# Fitting a nanobody to a bacterial cupin

The target, a bacterial cupin domain-containing protein, poses an awkward chemical problem. Much of the site consists of loops, where acidic side chains mingle with glycines, prolines and a few aromatic rings. A binder must find nonpolar surface to cover without burying charges or leaving polar groups unpaired.

Target sequence: MTYTPHEGPPETELQQTETGKRAAGPGWFVVNAREAPWERLEGGGQATLLEPKQHRFEQLGVNVHVLSPGEPSTKYHGESAQEGFLVISGECTLLVEGAERTLRAWDFFHCPAWTHHAIVGAGDGPCAIVMIGHRPDEEIDYPADPAAASYGAAADPPTNSGREAYADWPESAEVAYQEGWLPQVNRG

Starting nanobody, the initial lead: EVQLVESGGGLVQPGGSLRLSCAASGGTFSSYIIGWFRQAPGKEREFVAAIHPKYGGTAYADSVKGRFTISADNSKNTAYLQMNSLKPEDTAVYYCAKLDFGIYSDWGQGTLVTVSS

Predicted complex (target, then binder):
Amino acid sequence: MTYTPHEGPPETELQQTETGKRAAGPGWFVVNAREAPWERLEGGGQATLLEPKQHRFEQLGVNVHVLSPGEPSTKYHGESAQEGFLVISGECTLLVEGAERTLRAWDFFHCPAWTHHAIVGAGDGPCAIVMIGHRPDEEIDYPADPAAASYGAAADPPTNSGREAYADWPESAEVAYQEGWLPQVNRG
Amino acid sequence: EVQLVESGGGLVQPGGSLRLSCAASGGTFSSYIIGWFRQAPGKEREFVAAIHPKYGGTAYADSVKGRFTISADNSKNTAYLQMNSLKPEDTAVYYCAKLDFGIYSDWGQGTLVTVSS
């Protein structure tokens, strides 16, 4: 059998911005989440911005969300793409297809396409969650849900439009990491 | 800028009840999550309860679930913490704060709750 090599991508440079270090183009990179830019949604927590602005990840979306107790991450929704959620610290409440589940550090939620869900911070402090989504993610549904509505996290009326679903949430903003969002560990 | 003032603390026997108030001025109360925290001597501040005044959703620390109830009166710009079945371990200075941009801020000066025989 003849070996056929594949060219790997080059390393891309990280650029320091006002809010953190962000990759400049396509290619591989390493960034510490505490040094990356974050996106803040009032009432919707904070999430890392790991992707270069002009080079969205093609197959997997990945970010870290941090939620304070009572704070939702998104509107209640289901989408055509599979998702996975791993809690890395703290506690959150999963609202899923009419059920409610408490998730704690190292709990994993497998979310097949069209599983309607929302996640709300819970417990004694911030909850940190790695969220992973398949791409492309071309279709989405924002149904009503009374439990999610109590956190401002349900569309009213139901819609397939993100713009309509989030109209009552403030615009997001880029922010720098703030101490206390992620658990303390020995840092390199 | 929102200013928060706590009141309602005092001395109470184990098993008793108190209601704390967190009155806000200088801004729209209902657009913020309001949280209660407490700090016992020699311990770190810990989360107690939070409420979305506009939407009504609540969250509670495990140690107070079933005993404490957070509520809000938007017409008075005030959040309340009803504390029932109080235990000596609930002794602390209680603070309220608003959640702003992912960080609790605008802390009040605190109100002392002492639970002892």

Every structure and binding outcome here is a computer prediction, not a measurement. Residues are numbered sequentially along each chain, without an antibody numbering scheme, and mutations are always in the nanobody.

1. In CDR3, Leu99 packs against target Ser68 and Glu71, and Phe101 against Arg40. How do leucine 99 to threonine and phenylalanine 101 to arginine change binding? Result: Predicted binding erodes sharply. No reliable pose emerges. Both positions lose hydrophobic surface, and the new arginine may repel Arg40.

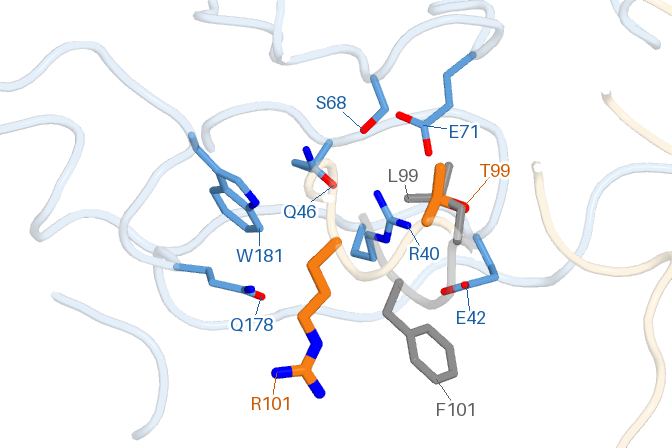
Leucine 99 to threonine and phenylalanine 101 to arginine near target Arg40, Ser68 and Glu71, with old side chains gray, new ones orange and target residues blue. Only one of the repeated predictions is pictured each time, with dashes for its possible hydrogen bonds; some don't hold up in repeat predictions, and the text doesn't count them.

2. CDR2's Gly57 shares a backbone hydrogen bond with target Ser150, while Tyr104 grazes Ser68 and Pro69 near Leu99's contacts. Is a colleague right that glycine 57 to aspartate, leucine 99 to isoleucine and tyrosine 104 to proline weaken binding? Result: Yes, greatly, according to the prediction. The pose is uncertain. Removing glycine and adding proline may both strain the loops.

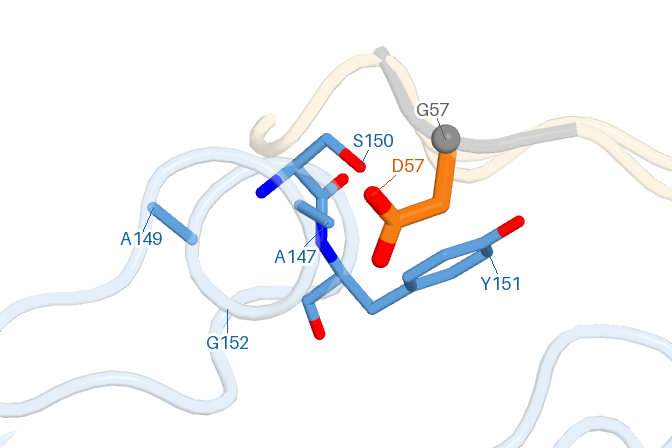
Glycine 57 to aspartate, overlaid on the earlier pose near target Ser150 and Tyr151.

3. Like Gly57, Gly102 makes a backbone hydrogen bond, in its case to target Trp181. Following glycine 57 to leucine, leucine 99 to tyrosine and glycine 102 to leucine, how does the candidate compare? Result: It is expected to bind far worse. It finds no convincing placement, perhaps because three enlarged side chains crowd the interface.

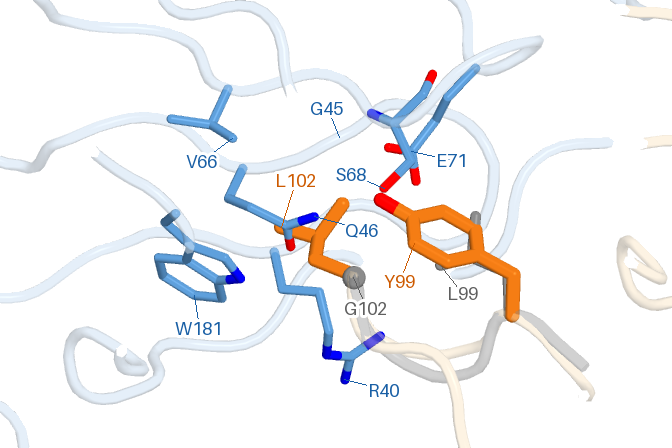
Glycine 102 to leucine and leucine 99 to tyrosine, overlaid on the earlier pose near target Ser68, Glu71 and Trp181.

4. Gly56 just brushes target Ser150, and Leu99 rests on Ser68 and Glu71. Do glycine 56 to alanine and leucine 99 to phenylalanine leave binding unchanged? Result: No, computed binding drops steeply. With no dependable pose, a restricted turn and an oversized ring are both plausible causes.

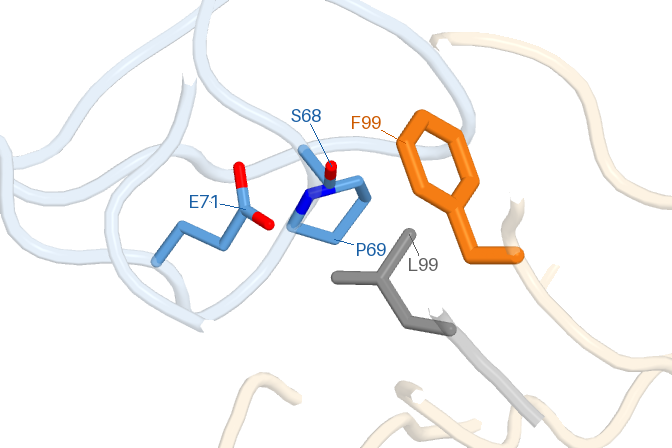
Leucine 99 to phenylalanine beside target Ser68, Pro69 and Glu71.

5. Thr58 in CDR2 makes a backbone hydrogen bond to target Tyr151. What does threonine 58 to isoleucine do to binding? Result: It erodes predicted binding. The pose becomes unreliable. The contacts don't explain this, since isoleucine offers the same backbone.

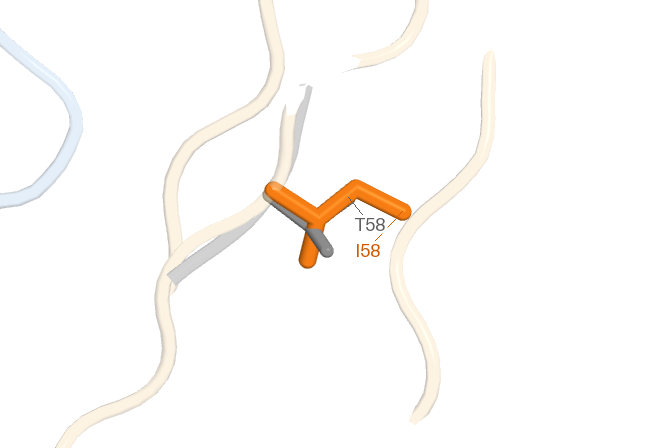
Threonine 58 to isoleucine, with no target residue close enough to draw.

6. CDR1's Ile33 packs against target Glu71, Ala59 against Pro69 and Phe101 against Arg40. Is it true that isoleucine 33 to threonine, alanine 59 to glycine and phenylalanine 101 to leucine make a poorer binder? Result: Yes, a much poorer one is predicted. No trustworthy pose appears. Trimming three contacts together may remove too much packing.

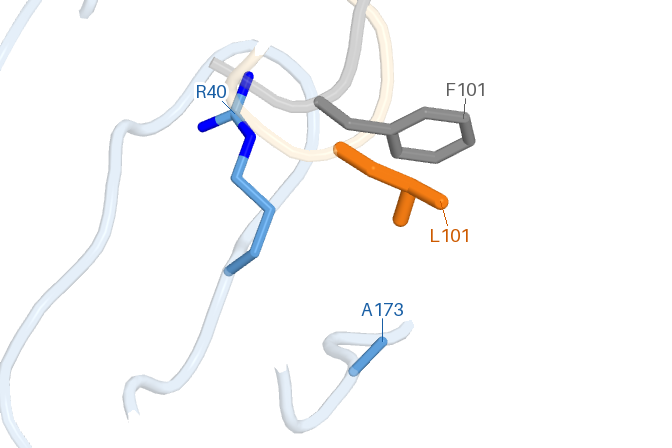
Phenylalanine 101 to leucine near target Arg40 and Ala173.

7. Thr58 and Gly102 hydrogen-bond through their backbones to target Tyr151 and Trp181, respectively. After threonine 58 to glutamine and glycine 102 to proline, how does binding compare? Result: Modelled binding is far worse. The placement is unresolved. Proline restricts the backbone and lacks an amide hydrogen, though glutamine may also contribute.

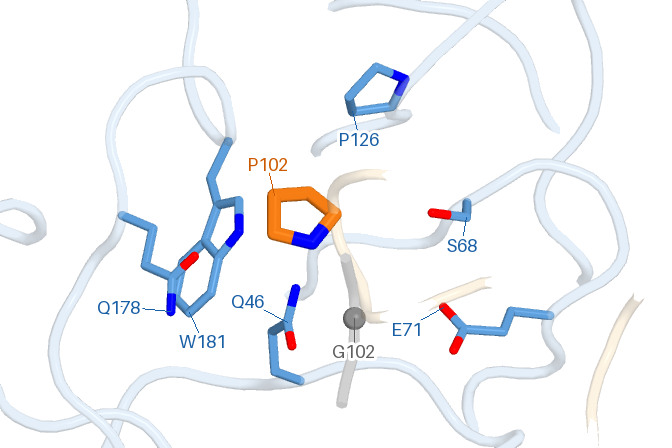
Glycine 102 to proline near target Gln46, Ser68 and Trp181.

8. Leu99 and Phe101 cover target Ser68, Glu71 and Arg40 between them. Is binding unchanged by leucine 99 to glycine and phenylalanine 101 to glycine? Result: No, predicted binding falls a long way. No clear pose remains, probably because CDR3 loses packing and becomes floppier.

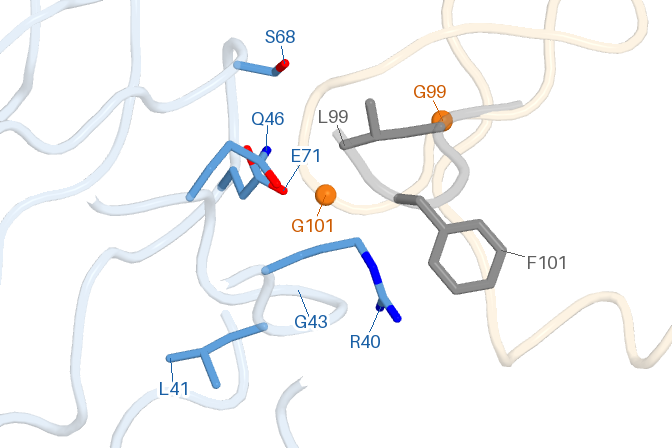
Leucine 99 and phenylalanine 101 to glycine, overlaid on the earlier pose near target Arg40, Ser68 and Glu71.

9. Phe101 lies against target Arg40. How does phenylalanine 101 to tyrosine change binding? Result: It boosts predicted binding, and this candidate becomes the current lead. Tyr101 keeps Arg40 and also reaches Pro170, so its extra length probably helps.

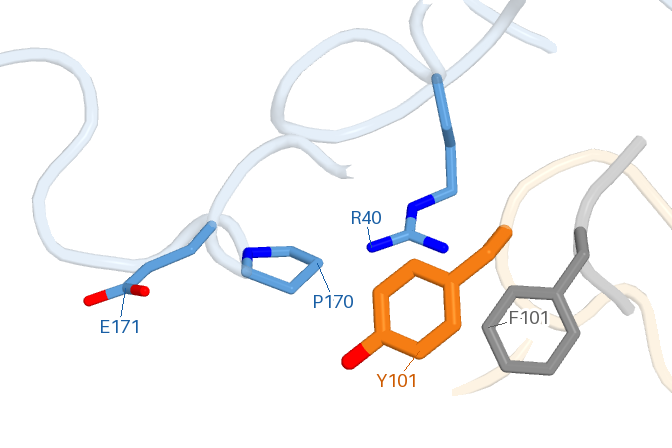
Phenylalanine 101 to tyrosine beside target Arg40, Pro170 and Glu171.

10. CDR2's Tyr55 packs against target Ser150, Tyr151 and Gly152 and hydrogen-bonds to Asp168. Tyr101 covers Arg40 and Pro170, while Ile103 skims Gln178. Is a colleague right that tyrosine 55 to leucine, tyrosine 101 to leucine and isoleucine 103 to leucine weaken binding? Result: No, stronger binding is predicted, and all three carry forward. The pose shifts. Leu55 meets Asp168 and Trp169, Leu101 packs against Gln178 and makes a backbone hydrogen bond to Trp181, and Leu103 rests on Trp181. Elsewhere, the nanobody's His52 loses its contacts with Gly70 and Tyr151, while Thr58 pairs backbones with Ser150 and Ala59 meets Tyr151. Hydrophobic packing around Trp181 may help, but no single mutation can take credit.

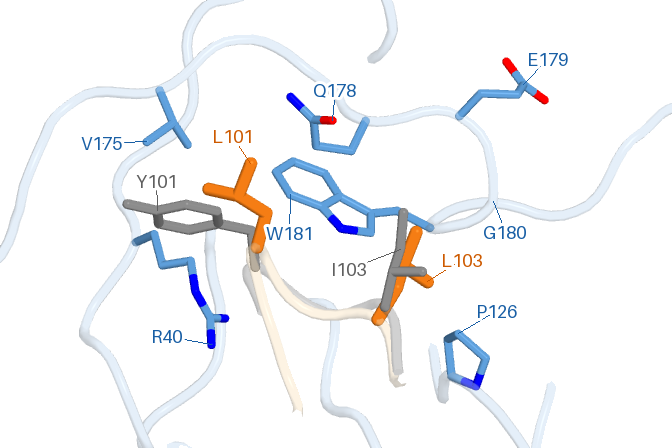
Tyrosine 101 and isoleucine 103 to leucine near target Gln178 and Trp181, with the old binder overlaid on the new pose.

11. In CDR1, Tyr32 has no consistent target contact, and Ile33 now touches target Gly43 and Glu71. Following tyrosine 32 to serine and isoleucine 33 to leucine, how does the candidate compare? Result: It is predicted to bind better and becomes the current lead. Ser32 grazes Glu42, Leu33 packs against Gly70 and Glu71, and Leu55 lets go of Trp169. Leucine's shape may suit this loop, although either mutation could be responsible.

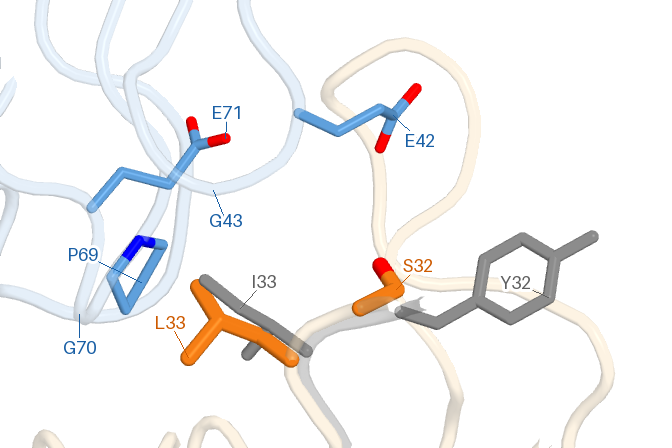
Tyrosine 32 to serine and isoleucine 33 to leucine near target Glu42, Gly70 and Glu71.

12. Gly102 now makes its backbone hydrogen bond to target Ser68. Does glycine 102 to valine leave binding unchanged? Result: No, computed binding goes down sharply. Val102 keeps that bond and adds packing against Gln46, Val66, Pro126 and Trp181, but neighboring Leu101 loses its hydrogen bond to Trp181. The added bulk may push the loop out of position, so more contacts need not mean a better fit.

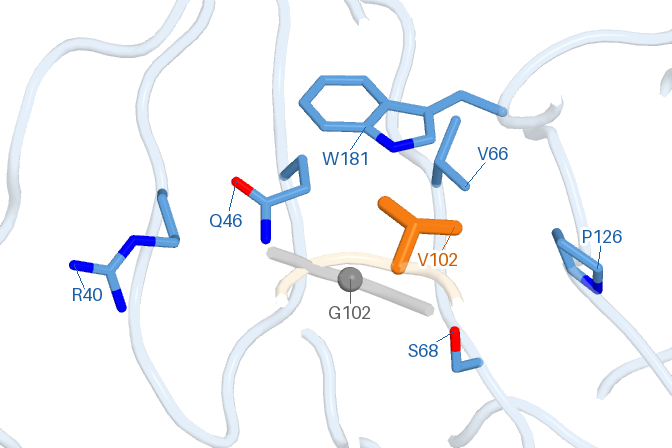
Glycine 102 to valine among target Gln46, Val66, Ser68, Pro126 and Trp181.

13. Leu103 packs against target Gly180 and Trp181. What does leucine 103 to glutamate do to binding? Result: Predicted binding erodes severely. Glu103 only brushes Ser68 and Glu179. The likely cost is losing hydrophobic cover on the tryptophan while bringing two negative charges together.

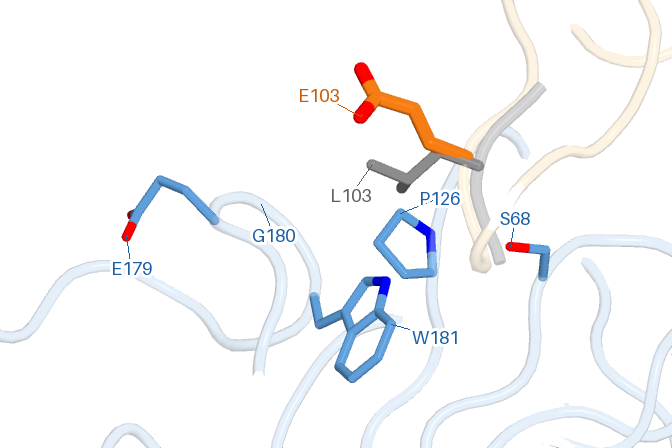
Leucine 103 to glutamate near target Ser68, Glu179 and Trp181.

14. Leu99 touches target Glu71, while Leu101 and Leu103 engage Gln178, Gly180 and Trp181. Is it true that leucine 99 to tryptophan, leucine 101 to aspartate and leucine 103 to phenylalanine weaken binding? Result: Yes, the model predicts a large loss. No credible pose forms. Two bulky rings and a new charge may be more than this patch accommodates.

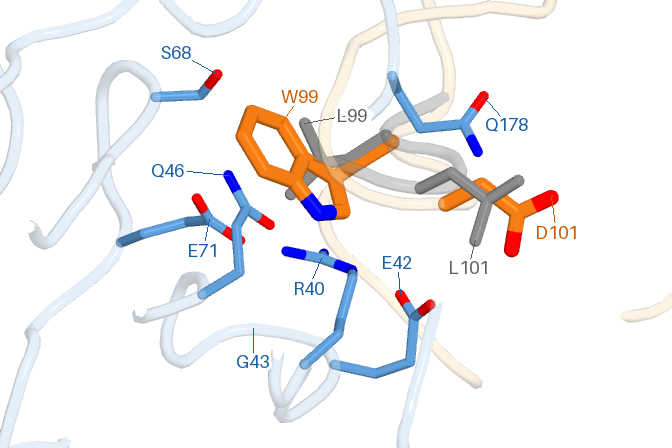
Leucine 99 to tryptophan and leucine 101 to aspartate, overlaid on the earlier pose near target Arg40, Glu71 and Gln178.

15. Leu101 packs against target Gln178 and hydrogen-bonds to Trp181, while Tyr104 packs against Pro69 and hydrogen-bonds to its backbone. After leucine 101 to glycine and tyrosine 104 to tryptophan, how does binding compare? Result: It is expected to be far worse. Gly101 keeps the backbone bond but loses the packing, and Trp104 merely skims Ser68 and Pro69. Both losses probably matter.

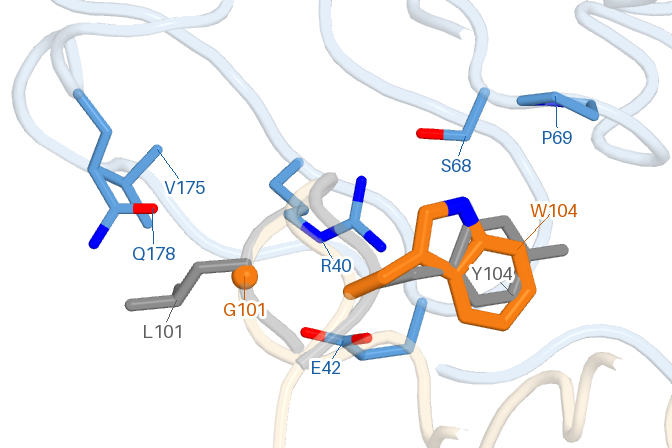
Leucine 101 to glycine and tyrosine 104 to tryptophan near target Ser68, Pro69 and Gln178.

16. Leu33 and Tyr104 hold the target loop from Pro69 to Glu71. Do leucine 33 to tryptophan and tyrosine 104 to histidine leave binding unchanged? Result: No, modelled binding falls steeply. The pose is unsettled. Tryptophan may be too large here, and histidine too short to replace tyrosine's hydrogen bond.

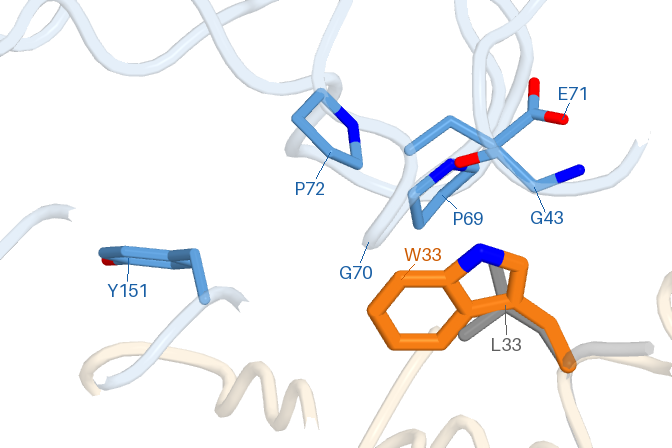
Leucine 33 to tryptophan, overlaid on the earlier pose near target Pro69, Gly70 and Glu71.

17. Gly102 and Tyr104 hydrogen-bond to target Ser68 and Pro69, respectively. How do glycine 102 to glutamine and tyrosine 104 to lysine change binding? Result: They greatly erode predicted binding. No firm placement emerges. Glutamine may crowd the loop, and lysine has no ring to lay against proline.

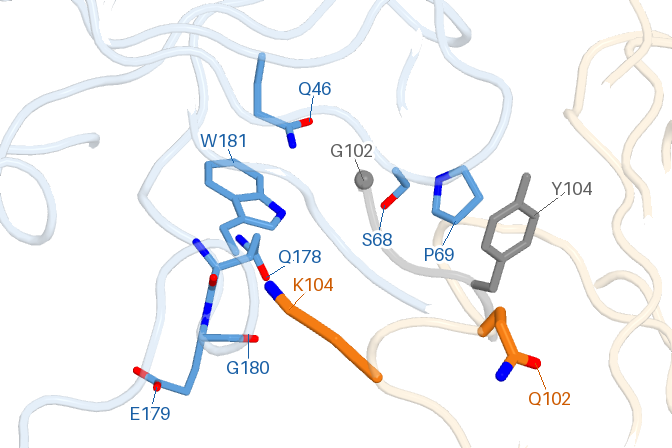
Glycine 102 to glutamine and tyrosine 104 to lysine, overlaid on the earlier pose near target Ser68, Pro69 and Trp181.

18. Thr58 pairs backbones with target Ser150. Is a colleague right that threonine 58 to serine weakens binding? Result: No, predicted binding is comparable, and the current lead stays. Ser58 keeps the hydrogen bond, suggesting that threonine's methyl group is dispensable.

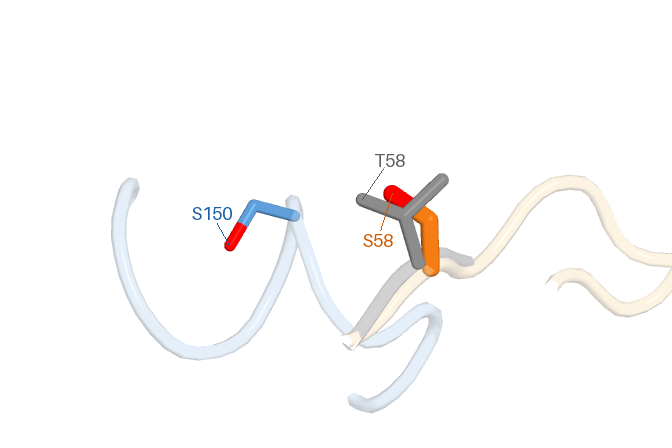
Threonine 58 to serine beside target Ser150.

The best design is candidate 11, which carries Ser32, Leu33, Leu55, Leu101 and Leu103. Its interface is modelled with confidence, and it is predicted to bind far better than the starting nanobody.

Final sequence: EVQLVESGGGLVQPGGSLRLSCAASGGTFSSSLIGWFRQAPGKEREFVAAIHPKLGGTAYADSVKGRFTISADNSKNTAYLQMNSLKPEDTAVYYCAKLDLGLYSDWGQGTLVTVSS

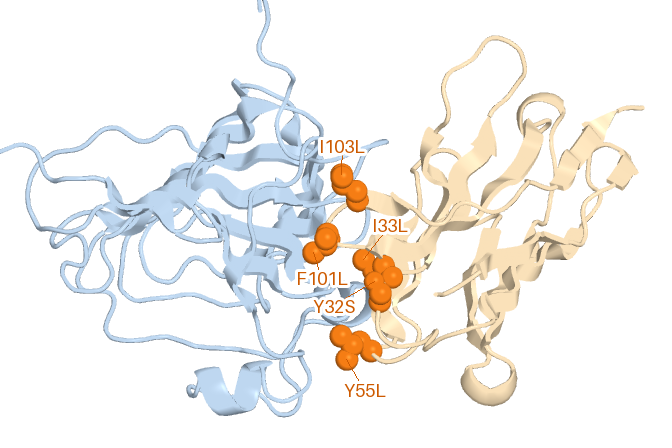
The final complex, with the target pale blue, the nanobody pale orange and side chains that differ from the start as orange spheres.

## What this target wants

The predictions favor medium-sized hydrophobic side chains and well-placed backbone hydrogen bonds. CDR3 carries much of the interface, with Leu99 on target Glu71, Leu101 on Gln178, Leu103 on Gly180 and Trp181, and Tyr104 on Pro69. The backbones of Leu101 and Gly102 bond to target Trp181 and Ser68.

Around that core, Leu33 covers target Gly70 and Glu71, Ala59 meets Tyr151, and a small hydroxyl-bearing residue at 58 pairs backbones with Ser150. The framework contributes too: Phe47 contacts target Pro69 and Asp124, and Lys65 forms a salt bridge with Glu100, though Glu46 sits near the like-charged Asp124.

The clearest things to avoid, each predicted from a single mutation, are valine in place of Gly102, glutamate at 103 and isoleucine at 58. Every candidate that replaces Leu99 or Tyr104 also fares poorly, but always with other mutations present, so keeping those two is a more tentative preference.